Scientist: The target is a DNA-binding protein, or possibly one domain of it: MTTTQKDDKTAIEEFRSAVNMSAKELRNWLETDESQSVGQKKAGDSEAIGHHSGEAIVELLTKKSADYTEDDLHQIRRVVSYVHRHMAQKPGGDIEHSRWRYSLMNWGHDPLKS

The starting minibinder is: QPPVEDAPHIDIVFDLGDEILDVMLNGDKLIVILGKATKTFSISDLTDLKNVDLSDFDLVYEADGYYFLIKVDNGKAKLWKKRKNQ

The predicted pose of the binder on its target:
Amino acid sequence: MTTTQKDDKTAIEEFRSAVNMSAKELRNWLETDESQSVGQKKAGDSEAIGHHSGEAIVELLTKKSADYTEDDLHQIRRVVSYVHRHMAQKPGGDIEHSRWRYSLMNWGHDPLKS
Amino acid sequence: QPPVEDAPHIDIVFDLGDEILDVMLNGDKLIVILGKATKTFSISDLTDLKNVDLSDFDLVYEADGYYFLIKVDNGKAKLWKKRKNQ
């Protein structure tokens, strides 16, 4: 049932490294047409899975890590894995206006930030 | 035979092992990002469907004039494409 405190601490550290957008930046991004144009949708849902993930990340960023629930830690691990795997799929051509970048930004990572 | 009838098809089927986190098109490749794996498919290998109701599928991804359609059953995913105006 439980994860160790050490495992949770590592996941949170990796999350903080993977998410390079602030809650405000991410919230503003999620309101754009570009953010809403990418990703797959469940049947009957008008909002993509990646967009839902971005909303959850905003909540995580506004909350103290001491208050993270098991569901929060599950989302944190998903975000870390997503960013790592998606970064490996960089397309050729224009990165700035790519659907690749837009999808990463829905998960709190802008590959053009330093 | 399943209710999706209008095309001859060889289904693309893969073991999920985990949840699907994203689907994206990169050139002529459809990339499926899972929690612990990444799957890549040439879009030319995907079966074209016609005359199907999008609500019959679990996930829908729209890109480049296509819908990419996924149905999940017993830890496996089946994957197809459909031109939007067909």

Every structure and binding effect we discuss is computed, and none is measured.

Is the binder worse after L21→M + M24→R + D58→Y than the starting design?

Colleague: Yes, it is predicted to bind far worse. In the starting design, binder L21 rests against target Y82 and W107, binder M24 against target H86 and W100, and binder D58 shares a backbone hydrogen bond with target A43. The variant has no reliable pose. Arginine may suit those rings less than methionine does, but the three mutations can't be separated.

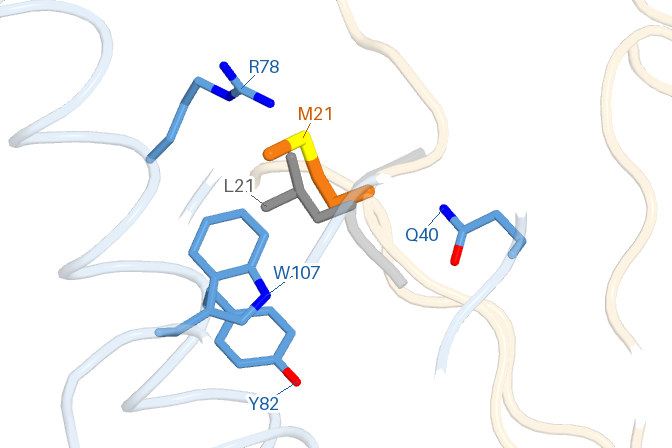
L21→M overlaid on the starting pose, with the old side chain gray, the new one orange, and target Q40, R78, Y82 and W107 blue. Only one of the repeated predictions is pictured each time, with dashes for its possible hydrogen bonds; the text counts only contacts that most of the models share.

Scientist: How does binding shift, if at all, with D22→R?

Colleague: The prediction shifts sharply downward from the parent, meaning the best design so far. Binder D22 lies against target Y82 and hydrogen-bonds to it, whereas the arginine variant can't be placed with confidence. Reversing the charge plausibly hurts on a target face already rich in arginine and lysine.

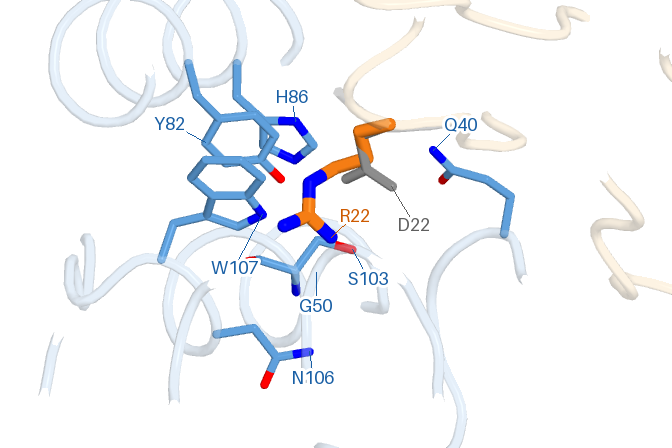
D22→R overlaid on the parent's pose, near target Y82, H86, S103 and W107.

Scientist: Does A37→G + S42→K + D48→E gain or lose affinity?

Colleague: It loses predicted affinity. Binder A37 only grazes target R85, and the other two positions make no lasting contact. The variant's pose is uncertain, and the contacts don't explain the loss.

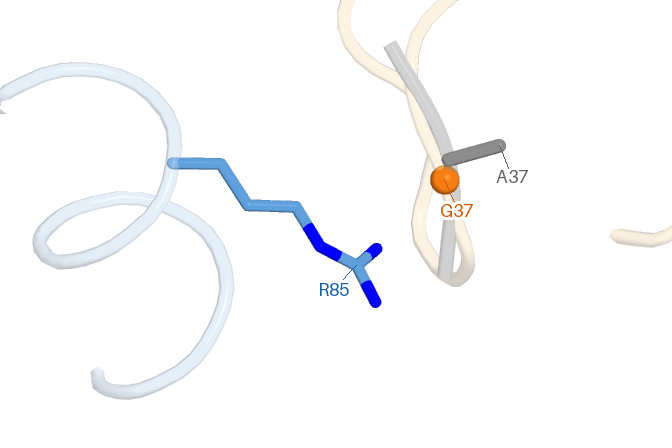
A37→G beside target R85.

Scientist: What is the impact of V23→F + F57→V + L59→E on binding strength?

Colleague: Computed strength decreases greatly. Binder V23 meets target Q40 through packing and a backbone hydrogen bond, binder L59 lies against target Q40 and K42, and binder F57 skims target A43. No dependable pose emerges. Added bulk at 23 or lost hydrophobic packing at 59 could be responsible.

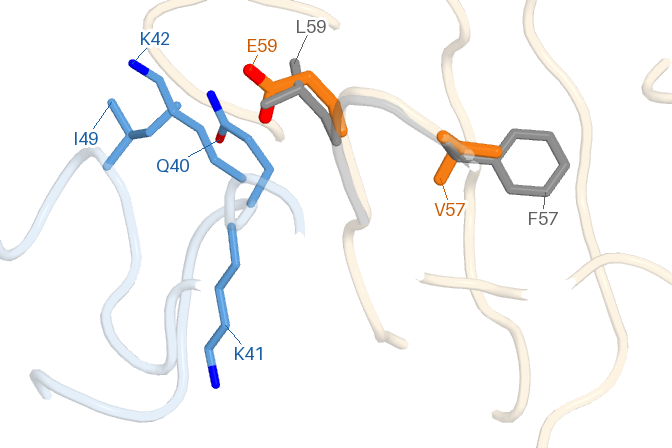
L59→E and F57→V overlaid on the parent's pose, with target Q40, K41, K42 and I49.

Scientist: What's the verdict on D22→W + K36→E + V60→Q?

Colleague: Unfavorable: weaker predicted binding. The tryptophan gives up the hydrogen bond to target Y82, spreads across target V38, G39, G50, Y82 and S103, and hydrogen-bonds to S103. Binder positions 36 and 60 keep their backbone bonds to target R85 and K41, and binder D64 gains a salt bridge to target R99. The extra contacts bring no net benefit, and the source of the loss is unclear.

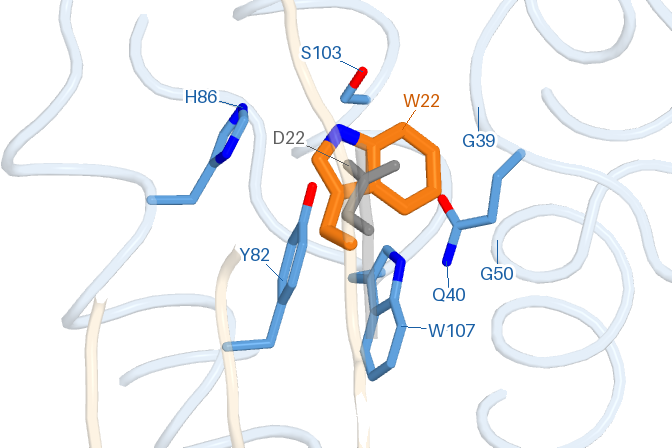
D22→W among target G39, G50, Y82 and S103.

Scientist: Is the binder worse than the parent after F57→Y?

Colleague: No, it is expected to bind about the same. Either ring at this loop position only brushes target A43, so the added hydroxyl seems to have nothing to work with. The mutation isn't kept.

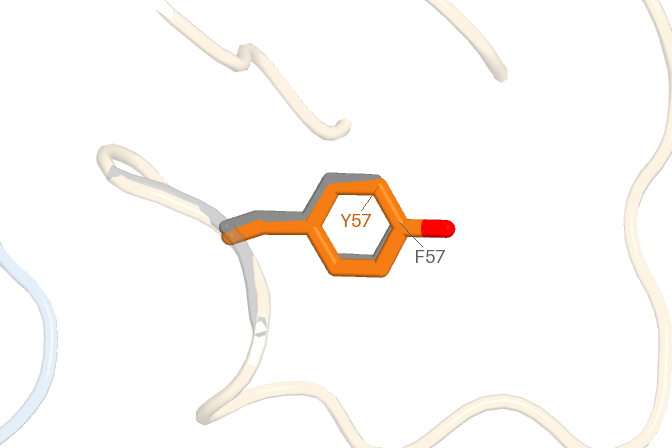
F57→Y, with no target residue near enough to draw.

Scientist: Can you tell me how binding shifts with D22→P?

Colleague: It shifts far downward in the prediction, leaving no trustworthy pose. Proline can't reproduce the aspartate's hydrogen bond to target Y82. It also lacks a backbone NH and fits poorly in strands, so it may distort the binder's second strand, which carries several interface residues.

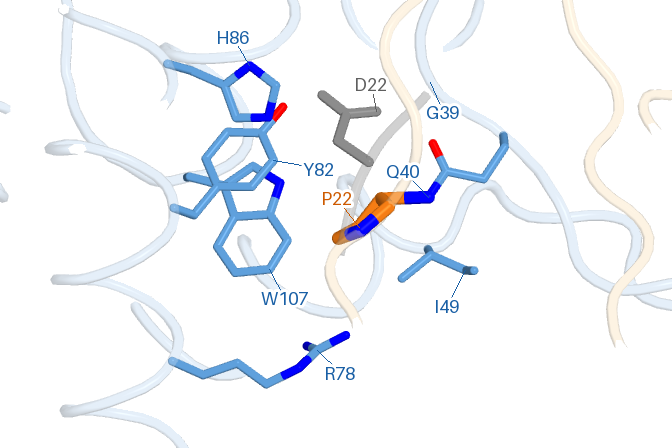
D22→P with target Q40, Y82, H86 and W107.

Scientist: Does T38→Q gain or lose affinity against the parent?

Colleague: It loses modelled affinity. Binder T38 has only glancing contact with target R85 and Q89, while the longer glutamine hydrogen-bonds to Q89. That doesn't explain the loss, but it shows that a new hydrogen bond needn't improve a design.

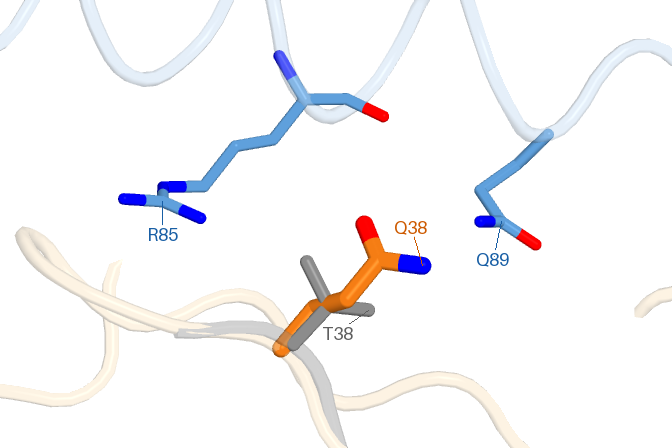
T38→Q beside target R85 and Q89.

Scientist: What does D22→T + G35→K + A63→R do to binding strength?

Colleague: Predicted strength decreases steeply. In the parent, binder D22 hydrogen-bonds to target Y82, the backbone of binder G35 bonds to target S81, and binder A63 just reaches target R99. The variant can't be positioned reliably. New positive charges near target arginines may contribute, as may losing the aspartate.

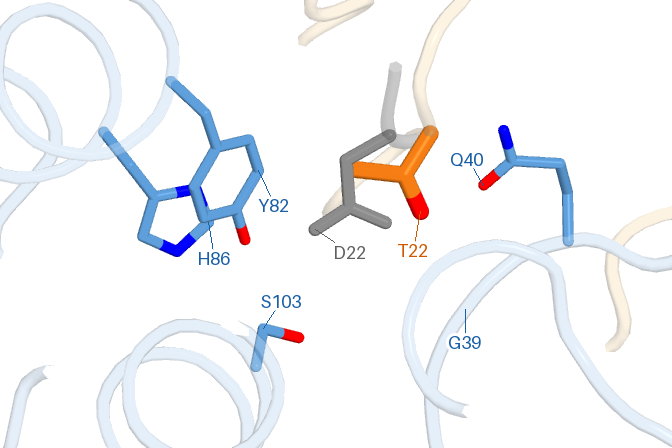
D22→T overlaid on the parent's pose, near target Q40, Y82, H86 and S103.

Scientist: And the verdict on Y61→T?

Colleague: Indifferent: no real change in predicted binding. The tyrosine lies against target G39 and Q40, while threonine reaches only Q40, and binder V23 loses its backbone bond to that glutamine. The ring appears dispensable. The starting design remains the parent.

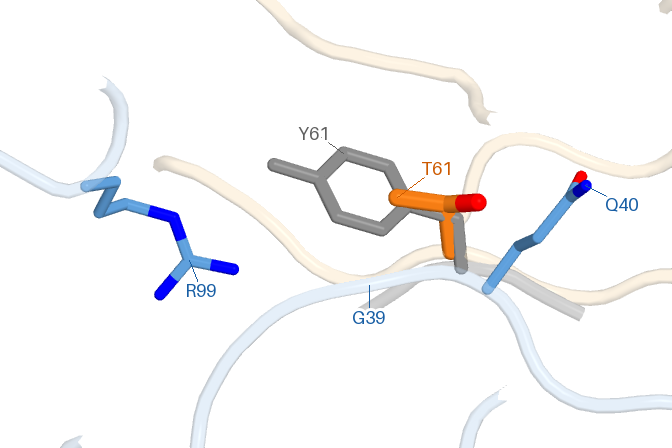
Y61→T with target G39, Q40 and R99.

Scientist: Is the binder worse after L59→Y?

Colleague: No, it is predicted to bind better, and this becomes the parent. Like leucine, tyrosine sits against target Q40 and K42, and its broad ring may cover those long side chains better. Binder V60 moves its backbone bond from target K41 to Q40, and binder M24 gains contact with target Q89. Meanwhile, binder V23 loses its bond to target Q40, and binder Y61 leaves target G39.

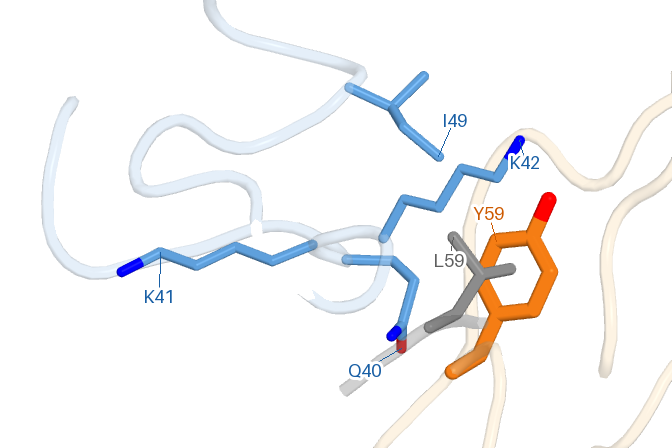
L59→Y with target Q40, K41, K42 and I49.

Scientist: How does binding shift from that parent with M24→Y + A37→E + T38→V?

Colleague: The prediction hardly shifts, so these aren't carried forward. Binder Y24 keeps methionine's contacts with target H86 and Q89, adds target R99 and W100, and hydrogen-bonds to the Q89 backbone. Binder E37 scarcely meets target R85, and binder V38 replaces this parent's hydrogen bond to R85 with packing. Gains and losses may cancel, or each may be small.

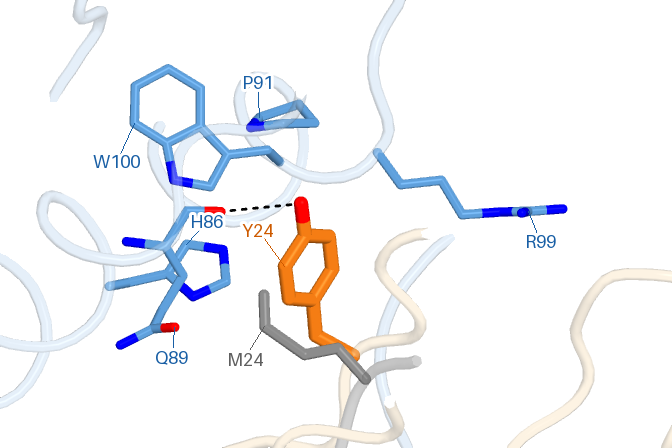
M24→Y among target H86, Q89, P91, R99 and W100.

Scientist: Does K36→Q gain or lose affinity?

Colleague: Neither; computed affinity is conserved, and the parent stays. This loop residue bonds to target R85 through its backbone in both designs, which probably explains why the side chain can change.

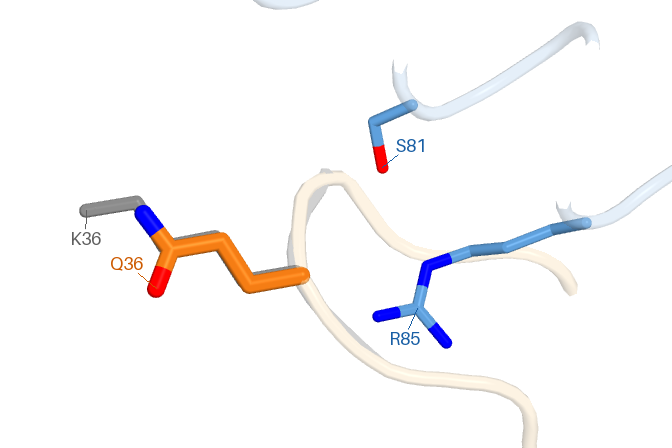
K36→Q near target S81 and R85.

Scientist: What impact does A37→W have on binding strength?

Colleague: It decreases greatly in the prediction. Alanine and tryptophan both make only marginal contact with target R85, so the contacts offer no explanation. The large ring might disturb the binder's fourth strand or the adjoining loop.

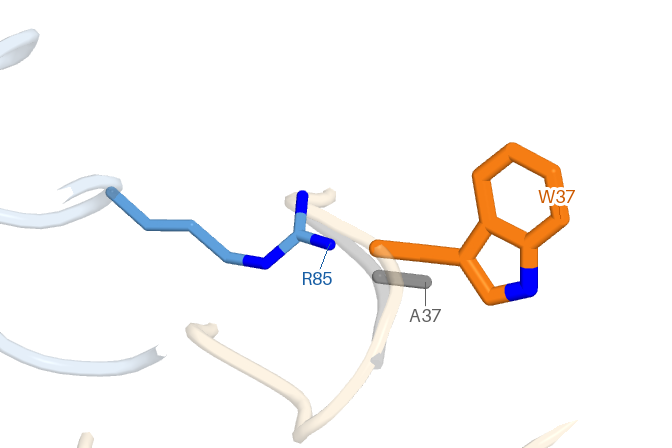
A37→W beside target R85.

Scientist: What's the verdict on L21→F + M24→Y + Y59→L?

Colleague: Unfavorable: much weaker predicted binding, with no convincing pose. In the parent, binder L21 meets target Y82 and W107, binder M24 meets target H86 and Q89, and binder Y59 meets target Q40 and K42. Giving up that tyrosine probably costs something, and a rigid phenylalanine may fit the target's rings less well than leucine. This round isolates neither effect.

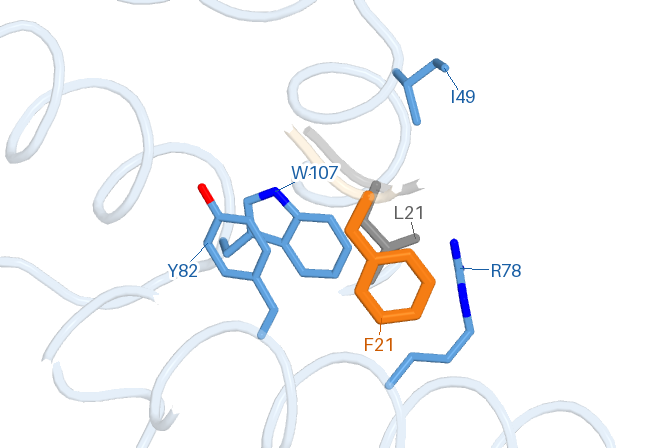
L21→F with target I49, R78, Y82 and W107.

Scientist: Is the binder worse after I31→T + T38→V + V60→I?

Colleague: Yes, it is expected to bind far worse. Binder position 31 still touches target Q89, though with a smaller, more polar side chain. Binder V38 trades a hydrogen bond to target R85 for packing against R85 and Q89, and binder I33 loses R85. Binder I60 switches its backbone bond from target Q40 to K41 and touches target A43. A poorer fit around target R85 and Q89 is plausible, but no single mutation can be blamed.

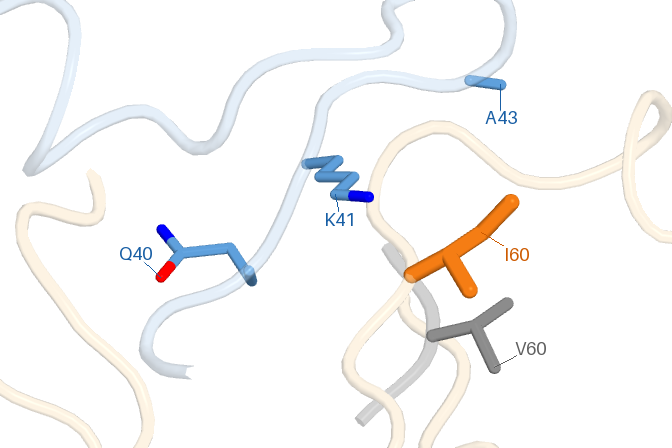
V60→I near target Q40, K41 and A43.

Scientist: Which way, if any, does binding shift with E19→D + L21→F + Y59→L?

Colleague: Predicted binding shifts far downward. The shorter aspartate keeps the salt bridge to target R78 but loses glutamate's packing against it. Phenylalanine retains target Y82 and W107 and adds R78, while leucine still meets target Q40 and K42. Both rounds containing L21→F + Y59→L fare badly, which casts suspicion on that pair.

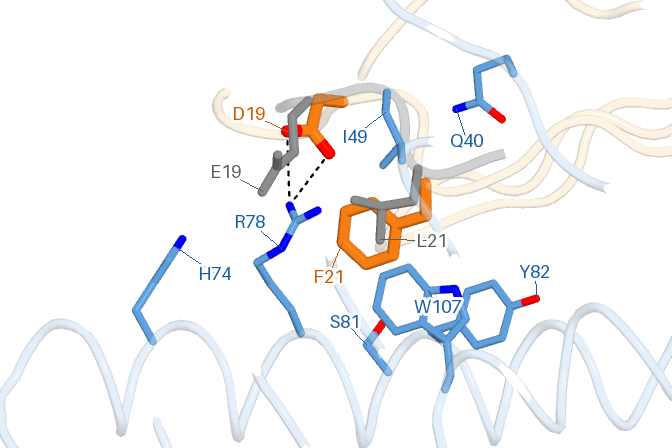
L21→F and E19→D with target H74, R78, Y82 and W107.

Scientist: Does D22→S + G35→Q + L54→I gain or lose affinity?

Colleague: It gains predicted affinity and becomes the parent. Serine stays against target Y82 but drops the aspartate's hydrogen bonds to Y82 and the target Q40 backbone. The backbones of binder L21 and V23 now bond to target Q40, binder Y59 and V60 let go of it, and binder L21 also reaches target R78. Binder Q35 keeps the backbone bond to target S81, and binder I54 makes no lasting contact. The small serine may let target Q40 settle against the second strand, though the credit belongs to the three mutations together.

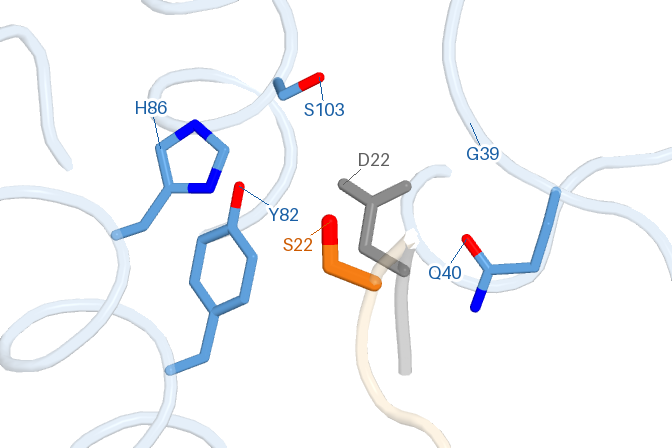
D22→S among target G39, Q40, Y82, H86 and S103.

Scientist: What is the impact of I33→G on binding strength?

Colleague: Modelled strength decreases sharply. Binder I33 nestles against target R85 and H86, whereas glycine has no side chain and holds no contact. Binder T38 and E62 also lose their hydrogen bonds to target R85 and R99. New contacts elsewhere don't compensate, suggesting that hydrophobic bulk is needed against this helix.

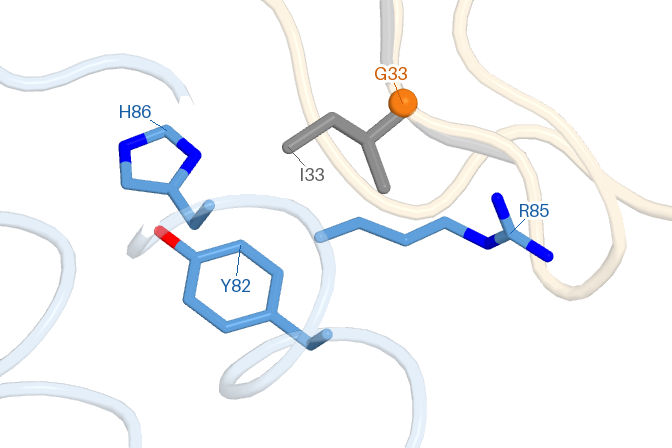
I33→G with target Y82, R85 and H86.

Scientist: Which design is best overall?

Colleague: The one carrying D22→S + G35→Q + L54→I + L59→Y, predicted to bind far better than the start, with a confidently modelled interface: QPPVEDAPHIDIVFDLGDEILSVMLNGDKLIVILQKATKTFSISDLTDLKNVDISDFDYVYEADGYYFLIKVDNGKAKLWKKRKNQ

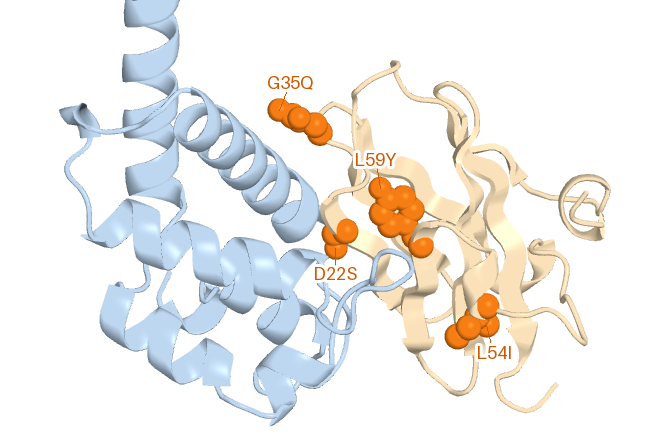
The final complex, with the target pale blue, the binder pale orange and side chains that differ from the start as orange spheres.

Scientist: So what does this target want from a binder?

Colleague: The predictions favor hydrophobic side chains against its helices: binder L21 on target R78, Y82 and W107, binder M24 on target H86 and W100, binder I31 on target Q89, and binder I33 on target R85 and H86. Of these, only I33 is tested alone. Binder E19 adds a salt bridge to target R78, and binder T38 a hydrogen bond to target R85.

Along the target's Q40 to A43 loop, they favor backbone hydrogen bonds from binder positions 21, 23, 58 and 60, plus tyrosine at 59, which ends up against target K42 and I49. Serine suits binder position 22, at least alongside its companion mutations.

They argue against arginine or proline at binder position 22, glycine at 33, tryptophan at 37 and glutamine at 38, and against judging a mutation simply by the contacts it adds.